# Designing a nanobody against a barstar domain protein

The target is a barstar (barnase inhibitor) domain-containing protein from a Bryobacterales bacterium.

Target sequence: MSLSPEQILSRLDDPGTPVVWLDPSLPQELWDELPALAAQLGYHVIDLGRSGPIFDLSSLLQAFGRLLRSSPFFDHSLPSLRDCLLAAEPDTPRGLLILFPEPDPLRQSDEAAFEEFIEVLETVDEIRRREGRPGLKAIVRD

Starting nanobody, numbered sequentially along the chain: QVQLQESGGGLVQAGGSLRLSCAASGSISSISVMGWYRQAPGKQREFVAISLRSFTLYAGSVKGRFTISRDNAKNTVYLQMNSLEPEDTAVYYCNVLQDSKLYWGQGTQVTVSA

Every structure and outcome here is a model's prediction, and none has been tested by experiment.

## 1. Arg53 and Leu57

What affinity change is expected when the binder has lysine in place of Arg53 and valine in place of Leu57? An increase, so this mutant becomes the baseline.

Both positions lie in CDR2. Residue 53 keeps its backbone hydrogen bond to the target's Glu33. The shorter valine still meets the target's Pro5 and Leu37, but trades Leu9 for Glu6. It may fit there more comfortably, though we cannot credit either swap alone.

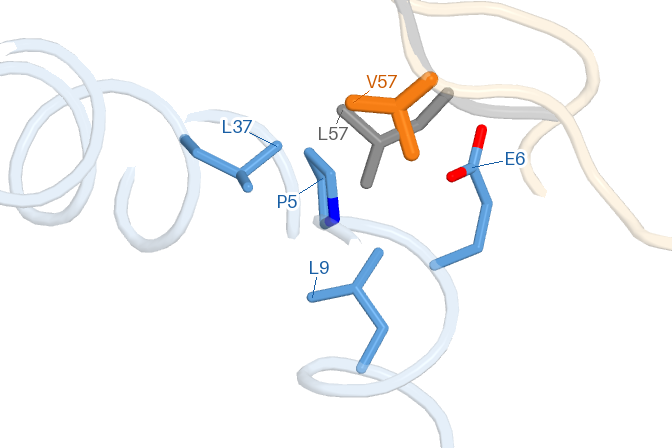
Valine (orange) in place of Leu57 (gray), with the target's Pro5, Glu6, Leu9 and Leu37 in blue. Here and below, any dashes link polar atoms that lie close in one sampled model; some don't hold up in repeat predictions, and the text doesn't count them.

## 2. Val33 and Phe55

How do phenylalanine in place of Val33 and valine in place of Phe55 alter the predicted interaction? It is greatly diminished, and the baseline stays.

In the baseline, Val33 of CDR1 rests against the target's Ala36 and Gln40, while Phe55 of CDR2 covers its Pro5, Glu29 and Leu30. The mutant cannot be placed reliably. Crowding at the first site and lost coverage at the second are both plausible.

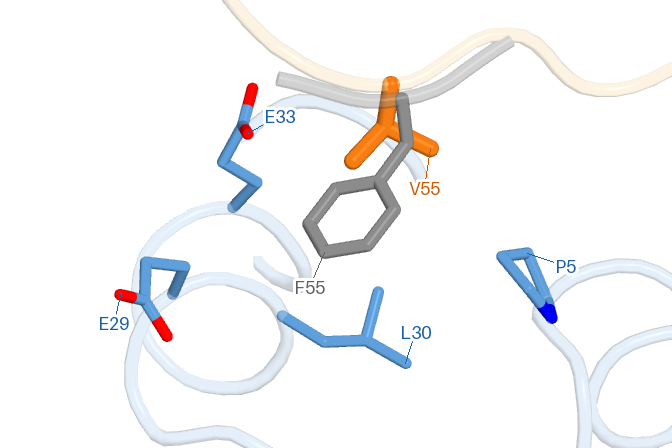
Valine in place of Phe55, laid onto the baseline pose, with the target's Pro5, Glu29, Leu30 and Glu33.

## 3. Gly35 and Asn95

Which way does the computed affinity move with aspartate in place of Gly35 and proline in place of Asn95? Sharply downward, so we keep neither.

Gly35 in CDR1 only grazes the target's Gln40, whereas Asn95 in CDR3 hydrogen-bonds to it. No dependable complex emerges for the mutant. Proline cannot offer asparagine's hydrogen bonds, and aspartate may force a charge into a tight space.

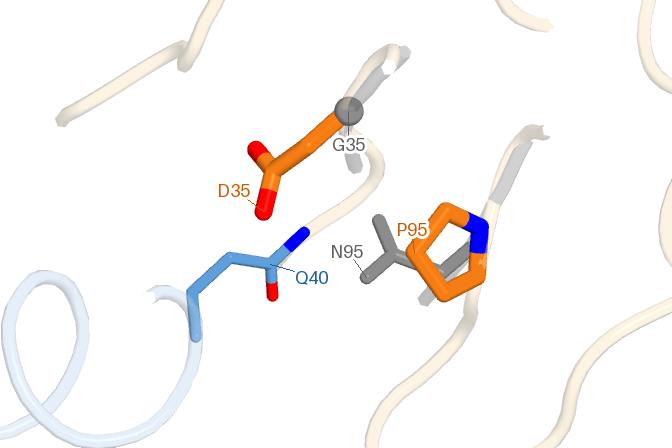
Aspartate in place of Gly35 and proline in place of Asn95, laid onto the baseline pose, with the target's Gln40.

## 4. Met34

What is the expected affinity change with tyrosine in place of Met34? An increase, and Tyr34 joins the baseline.

This CDR1 residue just brushes the target's Gln40, before and after, so the contacts do not explain the gain. Perhaps the ring supports the loop from within the nanobody.

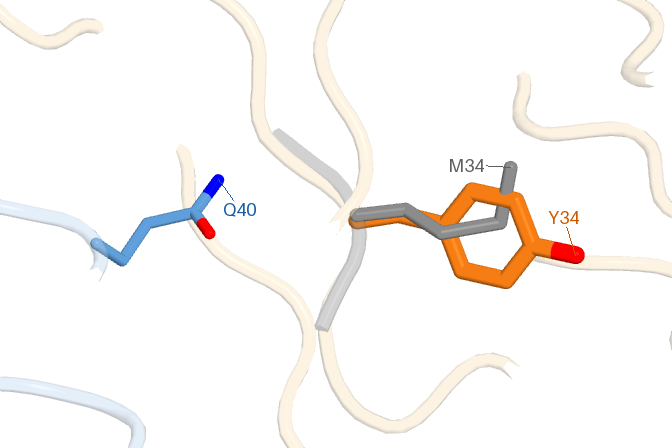
Tyrosine in place of Met34, with the target's Gln40.

## 5. Ile50 and Phe55

How is the modelled interaction altered by asparagine in place of Ile50 and leucine in place of Phe55? It is much weakened, and the baseline stands.

Ile50 in CDR2 lies against the target's Leu37, Gln40 and Leu41. A polar amide probably suits those leucines poorly, and leucine at 55 offers less surface than the ring. With two swaps and no trustworthy placement, the blame cannot be divided.

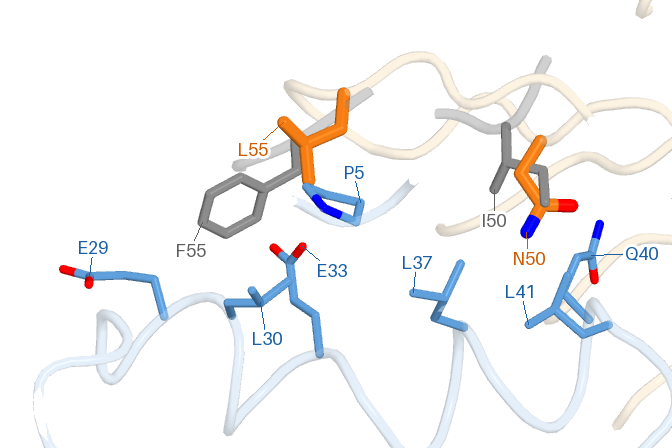
Asparagine in place of Ile50 and leucine in place of Phe55, with the target's Pro5, Glu29, Leu30, Leu37, Gln40 and Leu41.

## 6. Ser100 and Leu102

In which direction does predicted affinity go with aspartate in place of Ser100 and proline in place of Leu102? Downward, so both CDR3 swaps are dropped.

Position 100 has no lasting contact in either form. Leu102 leans on the target's Gln40, and proline gives that up. Elsewhere, the binder's Phe47 loses the target's Leu9, while its Val57 gains contact with the target's Leu37. Lost packing or a distorted loop could account for the decline.

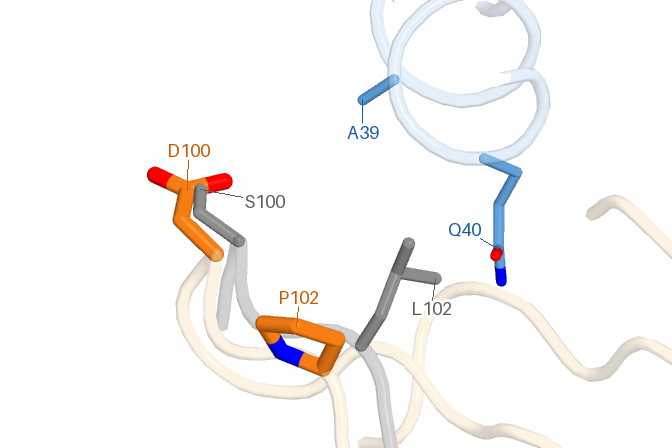
Aspartate in place of Ser100 and proline in place of Leu102, with the target's Ala39 and Gln40.

## 7. Leu52 and Phe55

What affinity change should we expect from alanine in place of Leu52 and tryptophan in place of Phe55? A large decrease, leaving the baseline as it is.

Leu52 in CDR2 sits against the target's Glu33 and Leu37. Alanine probably leaves a gap there, and tryptophan may be too bulky for the neighbouring patch. Both ideas are inferences, since the mutant finds no convincing bound arrangement.

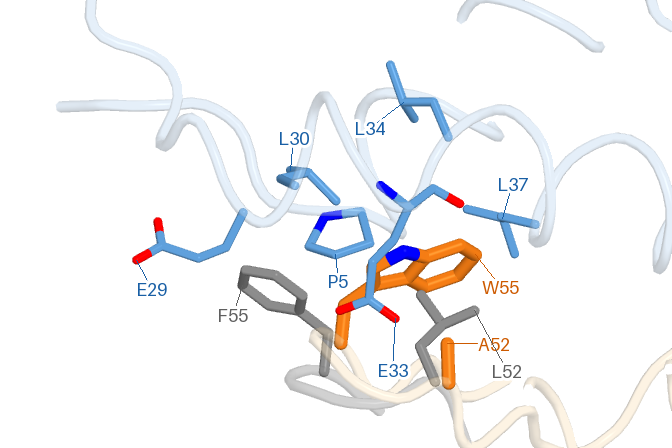
Alanine in place of Leu52 and tryptophan in place of Phe55, laid onto the baseline pose, with the target's Pro5, Glu29, Leu30, Glu33, Leu34 and Leu37.

## 8. Val33 and Ser54

What do serine in place of Val33 and arginine in place of Ser54 do to the predicted interaction? They enhance it, and this mutant is our new baseline.

Valine packed against the target's Ala36 and Gln40; serine lets go of Ala36 but stays on Gln40 and adds a hydrogen bond to it. Arg54 preserves the backbone hydrogen bond to the target's Glu33 and also lies against its Glu29, where a positive charge is plausibly welcome.

Other binder residues adjust. Tyr37 gains a hydrogen bond to the target's Gln40, and Leu52 reaches its Ala36. Meanwhile Ile50, Tyr58 and Leu102 lose their holds on the target's Leu37, Glu6 and Gln40, respectively. Better polar pairing around Gln40 may help, but neither swap is tested alone.

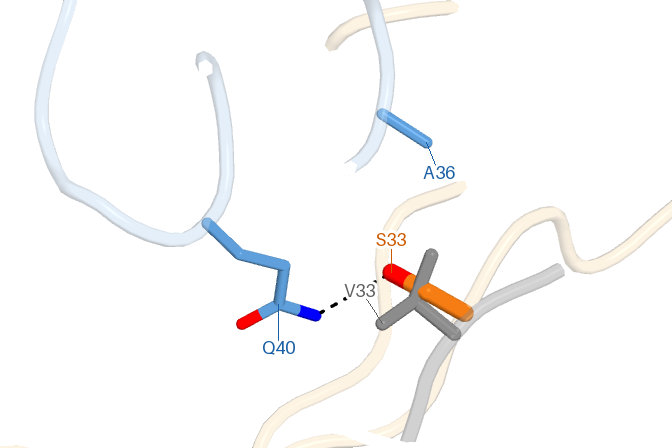
Serine in place of Val33, with the target's Ala36 and Gln40.

## 9. Ser32 and Leu52

Where does the computed affinity head with arginine in place of Ser32 and phenylalanine in place of Leu52? Steeply downward, so neither is carried forward.

Ser32 in CDR1 skims the target's Glu33 and Ala36, and Leu52 nestles against those two and Leu37. Two larger side chains may overcrowd this stretch of helix, although the mutant's position is too uncertain to show it.

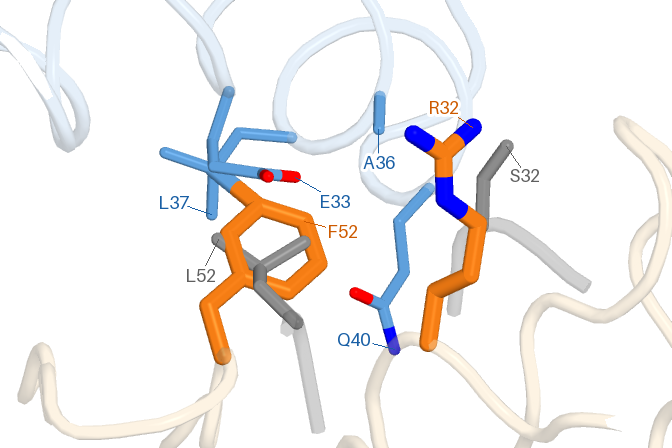
Arginine in place of Ser32 and phenylalanine in place of Leu52, with the target's Glu33, Ala36, Leu37 and Gln40.

## 10. Phe55

What is the expected affinity change with isoleucine in place of Phe55? A decrease, and the baseline keeps phenylalanine.

Isoleucine holds the target's Pro5 and picks up Glu33, but loses Glu29 and Leu30. This single swap suggests that being hydrophobic is not enough: the broad ring spans a patch that the branched chain cannot.

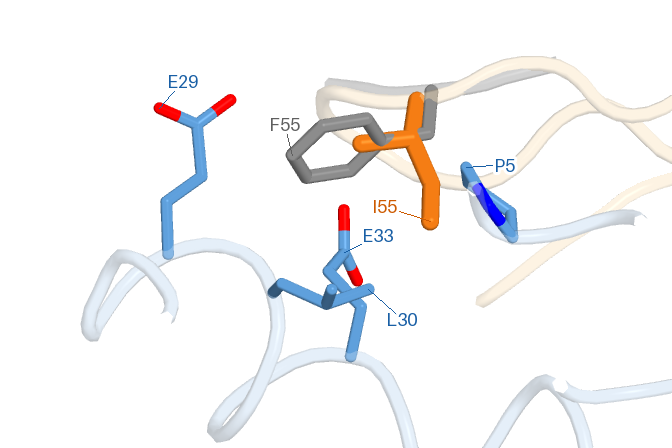
Isoleucine in place of Phe55, with the target's Pro5, Glu29, Leu30 and Glu33.

## 11. Tyr34 and Leu52

How does the modelled interaction respond to serine in place of Tyr34 and histidine in place of Leu52? It is severely diminished, and we discard both swaps.

No reliable structure is available to inspect. Histidine brings a polar ring to where leucine met the target's Glu33, Ala36 and Leu37, probably a poor match. Serine also removes the tyrosine that helped earlier despite scarcely touching the target's Gln40.

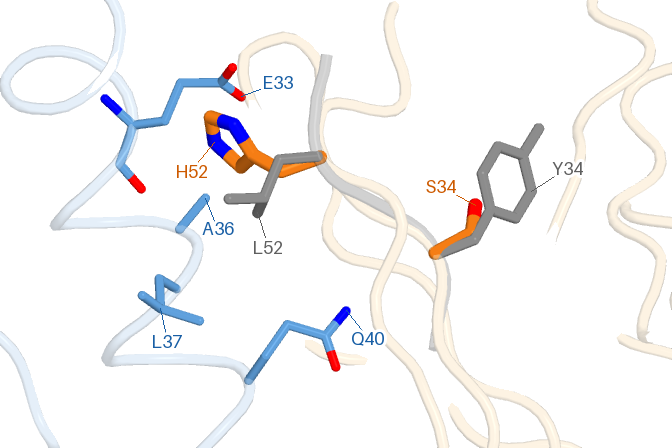
Serine in place of Tyr34 and histidine in place of Leu52, laid onto the baseline pose, with the target's Glu33, Ala36, Leu37 and Gln40.

## 12. Leu52 and Phe55

Which way does predicted affinity move with proline in place of Leu52 and leucine in place of Phe55? Far downward, so the baseline holds.

Proline keeps the target's Glu33 and Leu37 but misses Ala36. Leu55 retains the target's Glu29 and Leu30 and adds packing and a backbone hydrogen bond at Glu33, yet loses Pro5. The binder's Phe47 also leaves the target's Leu9. New contacts from the binder's Ile50, Val57 and Tyr58 apparently fail to compensate, and proline may strain CDR2.

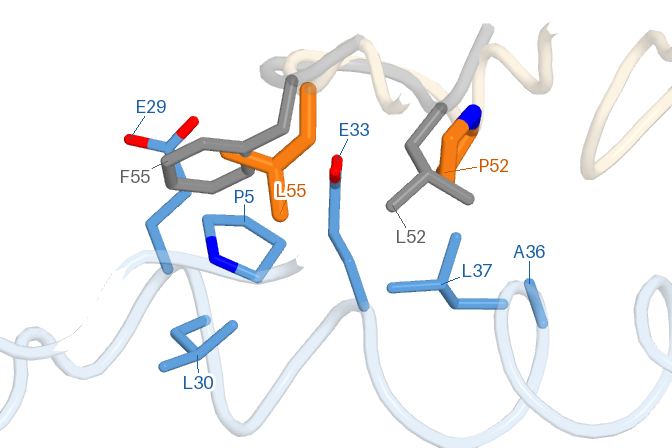
Proline in place of Leu52 and leucine in place of Phe55, with the target's Pro5, Glu29, Leu30, Glu33, Ala36 and Leu37.

## 13. Phe55

What change in affinity is predicted for lysine in place of Phe55? A large decrease, and the swap is set aside.

The target's nearby glutamates might seem to invite a positive charge, yet the mutant has no credible docked position. Covering the target's nonpolar Pro5 and Leu30 probably matters more here than matching charges.

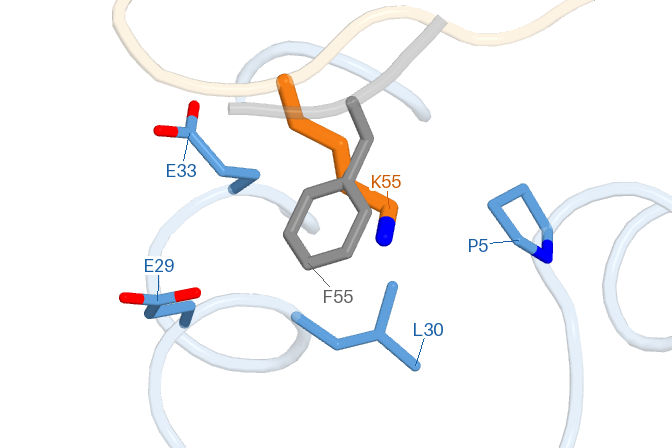
Lysine in place of Phe55, with the target's Pro5, Glu29, Leu30 and Glu33.

## 14. Leu52 and Tyr58

How do isoleucine in place of Leu52 and arginine in place of Tyr58 alter the computed interaction? It is greatly diminished, so we stay with the baseline.

Isoleucine meets the same target residues as leucine. Arg58 in CDR2 forms a salt bridge and a backbone hydrogen bond with the target's Glu6, which tyrosine hardly reached, and the binder's Arg54 gains a salt bridge to the target's Glu29.

However, the binder's Lys53 and Arg54 both lose their backbone hydrogen bonds to the target's Glu33, and its Leu97 leaves the target's Ala39. Either swap may have shifted the loop, at a cost the salt bridges do not repay.

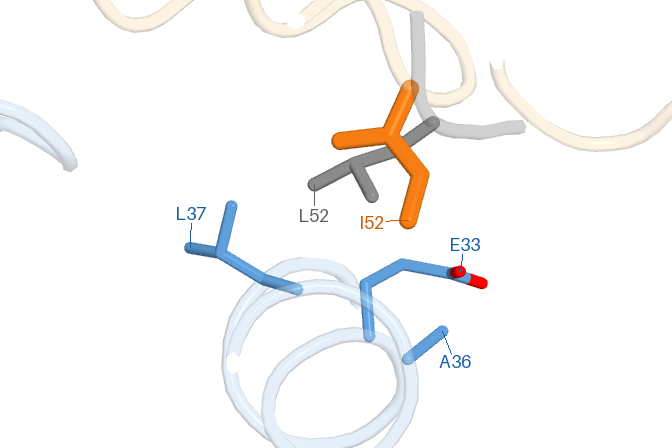
Isoleucine in place of Leu52, with the target's Glu33, Ala36 and Leu37.

## 15. Phe55

In which direction does modelled affinity move with methionine in place of Phe55? Downward, and phenylalanine stays.

Methionine keeps the target's Pro5 and Leu30 and gains packing and a backbone hydrogen bond at Glu33, but loses Glu29. The binder's Val57 also slips off the target's Glu6. A flexible chain seems an incomplete substitute for a flat, rigid ring.

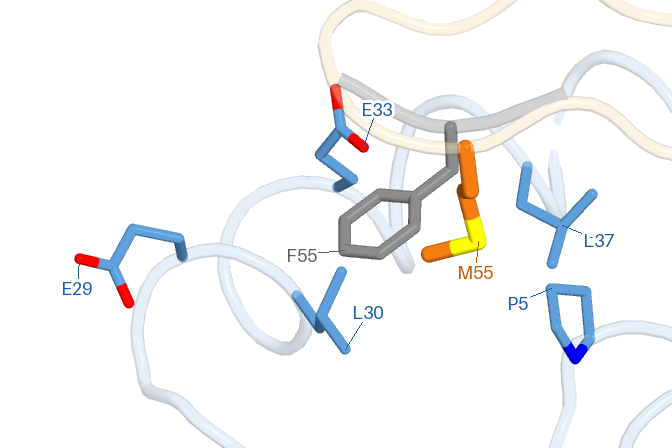
Methionine in place of Phe55, with the target's Pro5, Glu29, Leu30, Glu33 and Leu37.

## What does this target want from a binder?

The best design overall is mutant 8, predicted to be far better than the start, with a confidently modelled interface. It carries Ser33, Tyr34, Lys53, Arg54 and Val57.

Final sequence: QVQLQESGGGLVQAGGSLRLSCAASGSISSISSYGWYRQAPGKQREFVAISLKRFTVYAGSVKGRFTISRDNAKNTVYLQMNSLEPEDTAVYYCNVLQDSKLYWGQGTQVTVSA

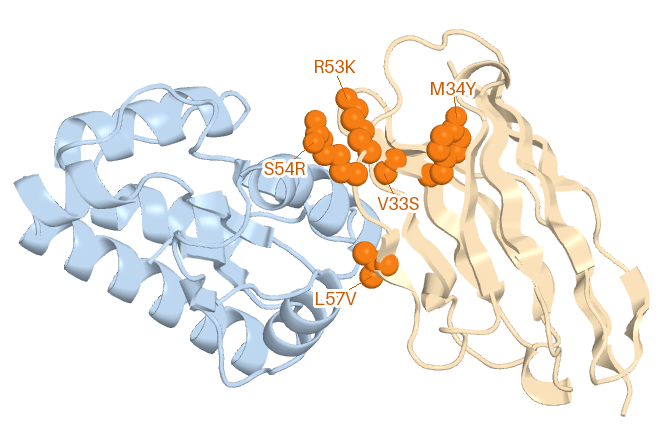
The final complex, with the target pale blue, the binder pale orange and the side chains that differ from the start as orange spheres.

The predictions favor closely fitted nonpolar side chains against the target's helices. Phenylalanine at binder position 55, over the target's Pro5, Glu29 and Leu30, has the clearest support. Leucine at 52, against the target's Glu33, Ala36 and Leu37, also appears preferred, although every replacement came with a second swap. The binder's Phe47, Ile50, Val57 and Leu97 complete the packing.

They also favor polar partners in particular places. The binder's Ser33, Tyr37 and Asn95 hydrogen-bond to the target's Gln40, its Lys53 and Arg54 make backbone hydrogen bonds to the target's Glu33, and its Lys63 forms a salt bridge with the target's Glu6. Tyrosine is preferred to methionine at binder position 34, perhaps indirectly.

They argue against charged or aliphatic replacements for Phe55 and, less directly, against reshaping position 52, making position 50 polar, or putting proline at 95 or 102. Extra salt bridges appear to be a poor trade when CDR2 loses its backbone hold on the target's Glu33.